Client: The target is a response regulator receiver protein from Trichlorobacter, possibly just one domain of it: MSSPASHTCCRPDCLCDRVLIVDDEPGILFAYRKLLEQKGLVVDSCDCLCEALDYLEKHHYLAVVADMRLQGTDTMDGLDLVREVRRRQPAAGIIVASGTSDQKTRQSASELGVDHYLEKPIHPSRILDLLIQLRNTVHGEELLPAPETG

My starting design is a minibinder of 64 residues: SIEIYIFLDVDDEDLSFNPELQKKIRKFLEKLLPNFSKPATVFVFLENKYGEIIDVYIFRIKPQ

Computed backbone of the complex, before any changes:
Amino acid sequence: MSSPASHTCCRPDCLCDRVLIVDDEPGILFAYRKLLEQKGLVVDSCDCLCEALDYLEKHHYLAVVADMRLQGTDTMDGLDLVREVRRRQPAAGIIVASGTSDQKTRQSASELGVDHYLEKPIHPSRILDLLIQLRNTVHGEELLPAPETG
Amino acid sequence: SIEIYIFLDVDDEDLSFNPELQKKIRKFLEKLLPNFSKPATVFVFLENKYGEIIDVYIFRIKPQ
């Protein structure tokens, strides 16, 4: 019953209401942190794939909100992040934001099972609404995660 | 690219996303901001009198 101390998401509310926001625009990160934290979510944010992977190693996430283009790359760091999130935390929701999506990128995201693929500009409170929906689904529908080890 | 941060003081009203407000802010920005030669992103933070951010509007401005 009691998890090892490796569960960093066991805060007083114990609902794993932690979200990772990955975007290379400082204003985006600041906006999401301020808005979402004031609505009761725990927010980690970073601007690159490597740091995002470090966060995924340390914490369990309700969801990851990721921009498709991250600093220092042409494309694909957002897709790489999506792939890693699906591998490492398959239950985490994935919301992807894209400024100019092409058909190829959208198809790749769909194949990886992205929950929401949104085209910029995206109003931050819409992201909040989607995160609340994911939280309600996870906590309202599943009393106990019952992983099917296969 | 250019990032611009604008903080607007609003009354202590709990605002959900409001497309009419978004349009009004956009028009205000078009009159306030100069033409840019590079792409710009404007973050408009709605702040109540307690210093809390109650919403954020994001605008992408094309260069002219």

What does the site look like?

Consultant: It is mostly helical. The target's G27, I28, F30, A31, L35 and P124 form a largely nonpolar surface, accompanied by the polar E25, K34, Q38 and H123. The binder meets it with three strands and nearby loops. All structures here are computed, and each swap's effect is inferred from the predicted interface, with nothing measured.

Client: The first trial swaps F to W at position 45 and R to H at position 60. What happens?

Consultant: The binder's F45, on the second strand, rests against target F30 and A31. Its R60, on the third, forms a salt bridge with target E25 and lies near the like-charged K120. The pair ranks worse than the start, which remains our baseline, the best design so far. No reliable bound arrangement emerges. Tryptophan may be too bulky, or the shorter, mostly neutral histidine may forfeit the salt bridge, but this trial cannot separate them.

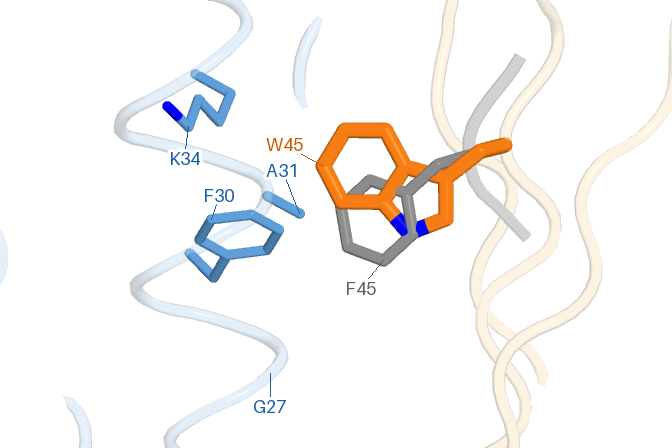
F to W at position 45, with the old side chain gray, the new one orange, and target G27, F30, A31 and K34 blue. The close-ups each come from a single predicted structure, whose polar contacts are dashed; some don't hold up in repeat predictions, and the text doesn't count them.

Client: What about F to H at position 43?

Consultant: The binder's F43 extends from the second strand to cover target G27 and I28. The predicted effect is strongly negative, and the binder's placement becomes uncertain. Glycine leaves an open patch on a helix that a flat, nonpolar ring can cover, and the smaller, more polar histidine probably does that poorly.

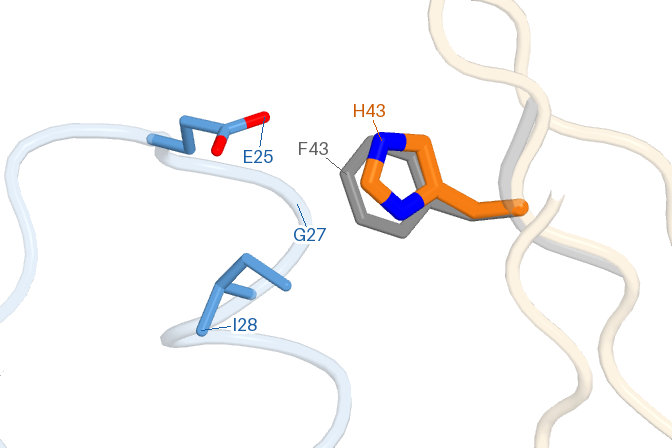
F to H at position 43, overlaid on the earlier design's pose, near target E25, G27 and I28.

Client: And I to L at position 54?

Consultant: On the binder's third strand, I54 only grazes target L35. This variant ranks about level with the baseline and is not kept. Leucine makes no consistent target contact, so exchanging similar side chains at this marginal spot likely matters little.

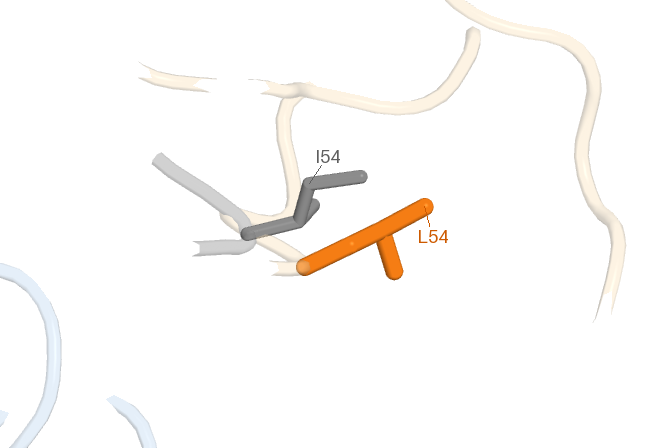
I to L at position 54, with no target residue close enough to draw.

Client: How does V to S at position 56 fare?

Consultant: The binder's V56, also on the third strand, sits against target A31 and P124 and makes a backbone hydrogen bond to H123. Serine is predicted to impair binding severely. The complex has no well-defined arrangement, plausibly because a small hydroxyl group cannot replace valine's nonpolar packing and is costly to bury.

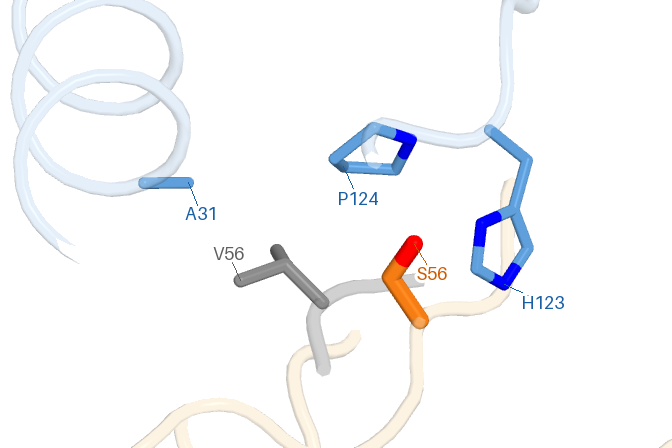
V to S at position 56, beside target A31, H123 and P124.

Client: Suppose the swap is I to S at position 58.

Consultant: Further along that binder strand, I58 leans on target P124. The design ranks far worse, with no dependable fit to the target. Proline's ring offers a hydrocarbon surface, and serine is probably too short and polar to cover it.

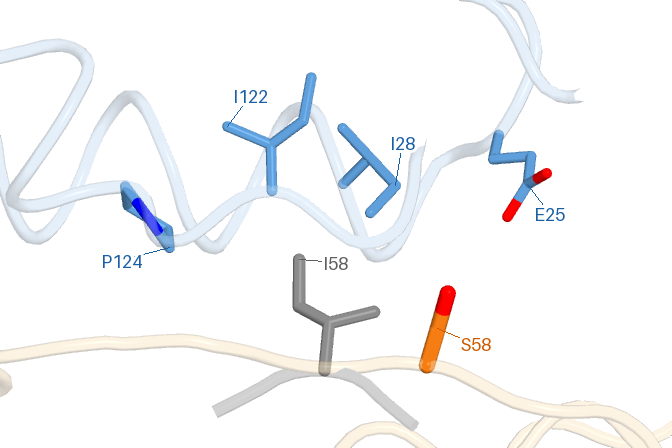
I to S at position 58, with target E25, I28, I122 and P124.

Client: What does V to K at position 56 do?

Consultant: This again replaces the valine lying against target A31 and P124. The predicted effect is negative and large, leaving the binder without a convincing position. Lysine would presumably push a long, charged side chain into a snug, nonpolar space.

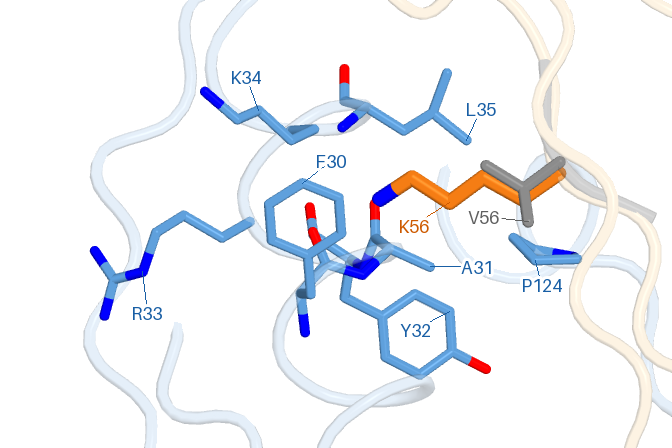
V to K at position 56, overlaid on the earlier design's pose, among target residues including A31, K34, L35 and P124.

Client: And R to D at position 60?

Consultant: That is the binder's arginine that pairs with target E25, close to K120. Aspartate ranks worse, and its contacts cannot be assigned with confidence. Although a negative charge might suit the target's K120, losing the salt bridge and facing E25 with another acid likely costs more.

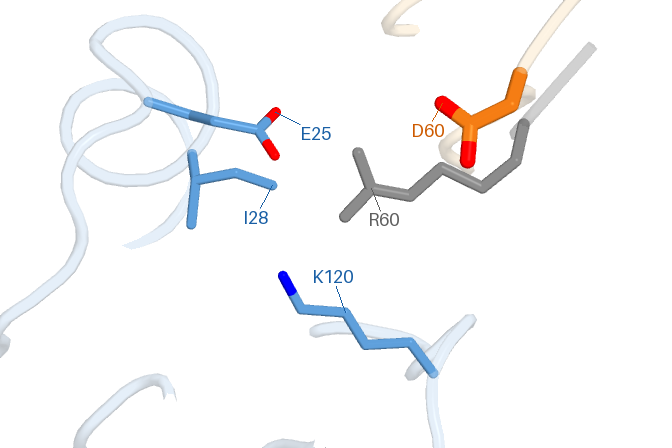
R to D at position 60, near target E25, I28 and K120.

Client: How about V to M at position 56?

Consultant: The baseline still has valine there, touching target A31 and P124. Methionine is predicted to impair binding, though less than serine or lysine, and it too yields no settled complex. Being nonpolar seems insufficient. All three results fit a preference for valine's compact, branched shape, which also suits a strand.

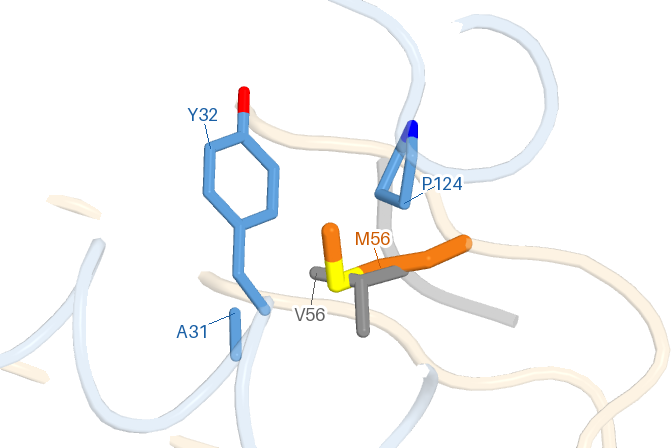
V to M at position 56, beside target A31, Y32 and P124.

Client: The next trial combines E to K at position 52 with D to P at position 55.

Consultant: The binder's loop residue E52 brushes target Q38, while its D55, on the third strand, lies against target H123 and hydrogen bonds to it. Together the swaps rank far worse, and no clear docking emerges. Proline removes the hydrogen-bonding side chain and can distort a strand, making it the likelier cause, but the charge reversal may contribute.

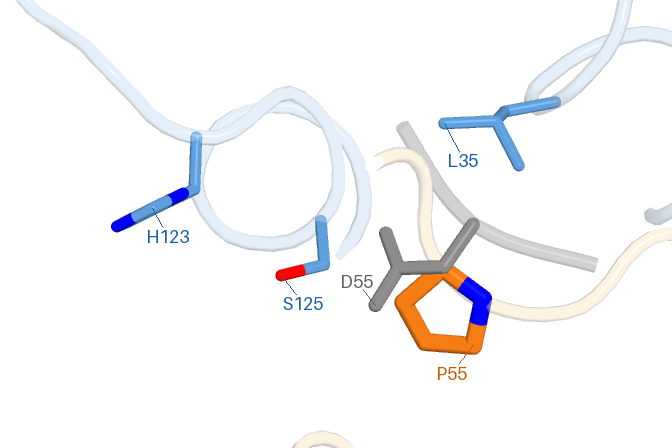
D to P at position 55, with target L35, H123 and S125.

Client: What happens with F to Y at position 7?

Consultant: On the binder's first strand, F7 just reaches target F30. The predicted effect is positive, and this becomes the baseline. Tyrosine lightly touches target F30 and K34. Elsewhere, binder F43 gains contact with target A31, while binder Y5 loses its hydrogen bond to the backbone of target G27. The added hydroxyl may suit this partly polar edge and shift the sheet a little, though such light contacts do not establish the cause.

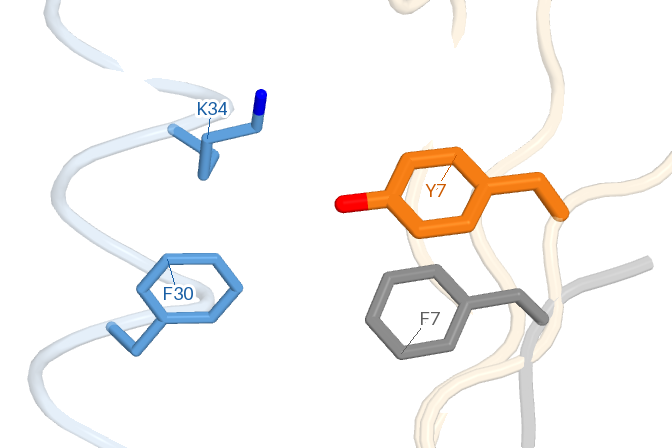
F to Y at position 7, near target F30 and K34.

Client: On that baseline, what about Y to F at position 5?

Consultant: The binder's Y5, on the same strand, now rests on target F30. Phenylalanine ranks better and is carried forward. Its ring lies against both G27 and F30 of the target. With the earlier hydrogen bond already gone, removing the hydroxyl probably spares an unpartnered polar group from burial and lets the ring settle over the glycine.

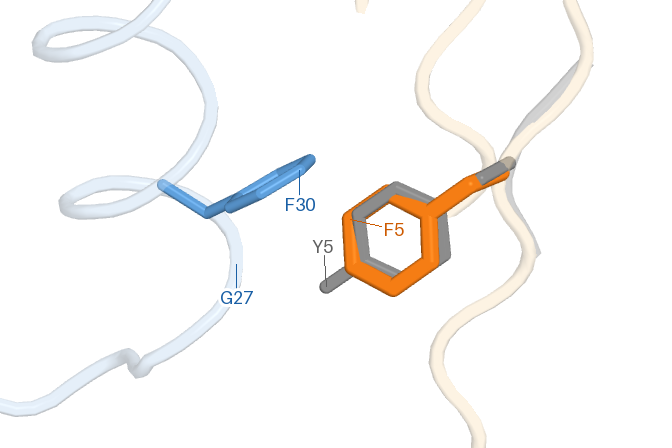
Y to F at position 5, beside target G27 and F30.

Client: And E to I at position 52?

Consultant: This binder glutamate still makes only glancing contact with target Q38. The predicted effect is neutral, so the baseline keeps it. Isoleucine does sit more fully against Q38, and binder R60 comes close to the like-charged target K120. Those changes may offset each other, or both may be unimportant.

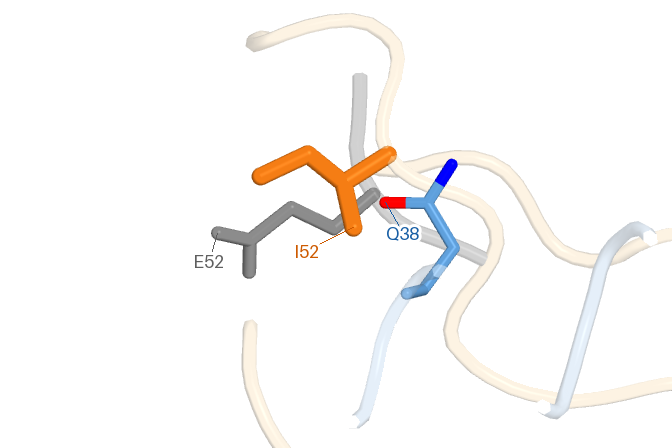
E to I at position 52, next to target Q38.

Client: What comes of N to I at position 18?

Consultant: N18 lies in a binder loop and has no persistent contact with the target. The swap is predicted to impair binding greatly. Isoleucine makes no lasting contact either, but neighbouring binder F17 loses its hold on target H123, while binder I58 gains contact with target I28. Asparagine can adopt backbone shapes that isoleucine disfavors, so it may shape the loop that presents F17.

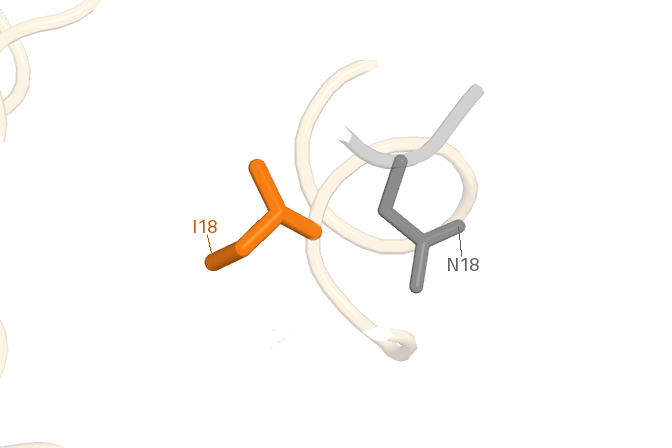
N to I at position 18, with the old binder overlaid on the new pose and no target residue close enough to draw.

Client: Consider E to R at position 3 together with F to Y at position 17.

Consultant: In the baseline, binder E3 on the first strand hydrogen bonds to the backbone of target G27, and binder F17 reaches from its loop to target H123. This combination ranks far worse, with the binder's position unresolved. Arginine might seem a match for the target's nearby E25, but it cannot accept a hydrogen bond as glutamate does. Tyrosine's hydroxyl could also crowd the histidine, so either swap may be responsible.

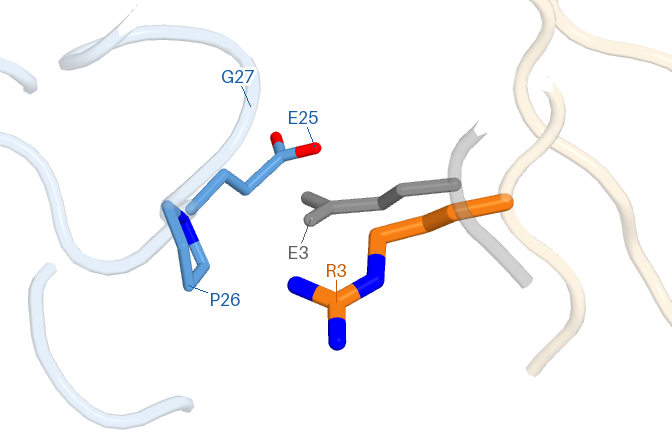
E to R at position 3, near target E25, P26 and G27.

Client: What about I to H at position 53 with D to M at position 55?

Consultant: The binder's loop residue I53 now touches target Q38 and makes a backbone hydrogen bond to it, while binder D55 retains its bond to target H123. The predicted effect is heavily negative, and there is no trustworthy arrangement to inspect. Methionine cannot reproduce aspartate's hydrogen bonding, and histidine makes the loop more polar. Both could matter, in unknown shares.

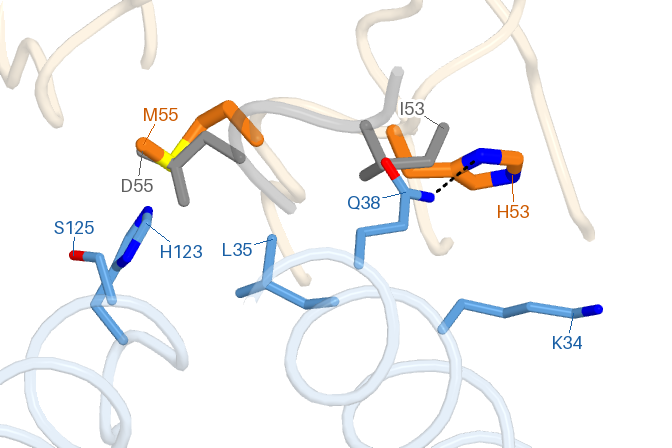
I to H at position 53 and D to M at position 55, with target K34, L35, Q38, H123 and S125.

Client: How do L to K at position 32 and F to M at position 45 fare together?

Consultant: L32, in the binder's helix, has no regular target contact, while binder F45 now lies against target F30, A31 and K34. The pair is predicted to improve binding, and both swaps enter the baseline. Methionine keeps those same partners, the new lysine makes no steady target contact, and binder I53 regains its starting contact with target K34. A flexible methionine may fit more easily than a rigid ring, which would also agree with the tryptophan trial. Lysine could help indirectly through the helix, however, so neither gets sole credit.

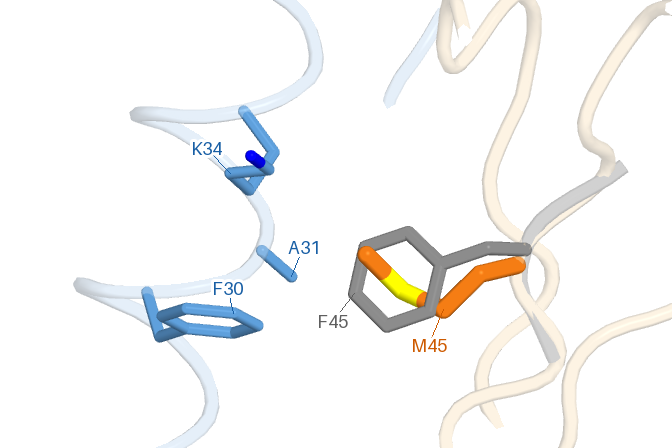
F to M at position 45, beside target F30, A31 and K34.

Client: And D to S at position 55?

Consultant: The binder's aspartate still rests against target H123 and hydrogen bonds to it. Serine ranks far worse and is dropped. It only skims target L35 and H123, and the bond is gone. The likely need is for aspartate's reach and charge, consistent with both paired trials that replace it.

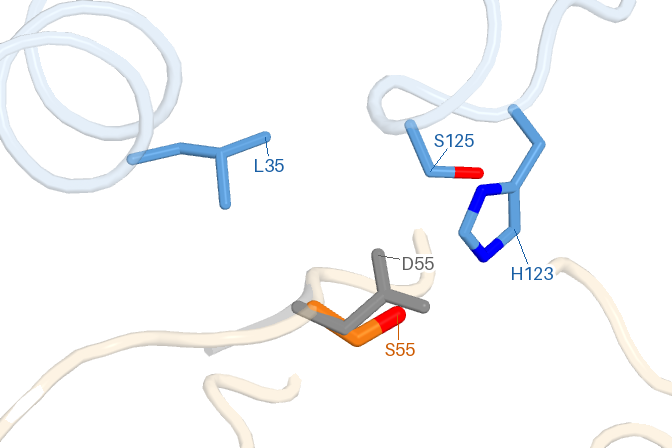
D to S at position 55, near target L35, H123 and S125.

Client: Which design comes out best overall?

Consultant: It carries F to Y at position 7, Y to F at position 5, L to K at position 32 and F to M at position 45. It ranks far better than the start, and its interface is predicted with confidence.

Its sequence is: SIEIFIYLDVDDEDLSFNPELQKKIRKFLEKKLPNFSKPATVFVMLENKYGEIIDVYIFRIKPQ

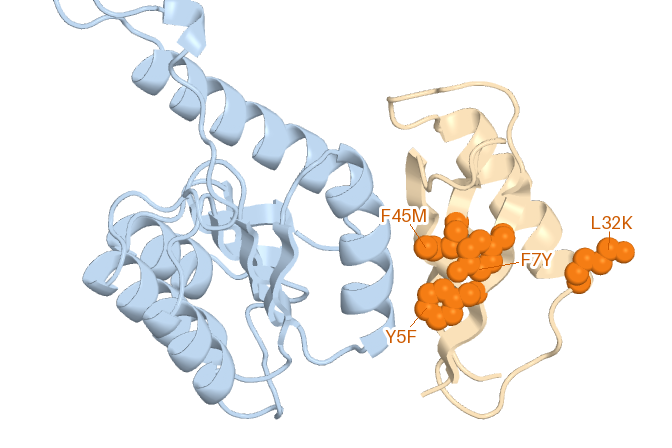
The whole final complex, with the target pale blue, the binder pale orange, and side chains that differ from the start as orange spheres.

Client: So what does this target want from a binder?

Consultant: The predictions favor a closely fitted, nonpolar sheet face. That means phenylalanines at binder positions 5 and 43 over target G27, a compact valine at 56 against target A31 and P124, and a nonpolar side chain such as isoleucine at 58. Tyrosine suits the edge at 7. Methionine at 45 is favored too, though only seen alongside lysine at 32.

Around that face, they favor aspartate at 55 for target H123 and arginine at 60 for target E25. The binder's N18 is worth keeping, apparently to support F17, while the evidence for its E3, F17 and I53 comes only from paired swaps. Positions 52 and 54 each tolerate the single swap tried. Avoid polar side chains at 43, 56 and 58, extra length at 56, an acid at 60, and the loss of aspartate at 55.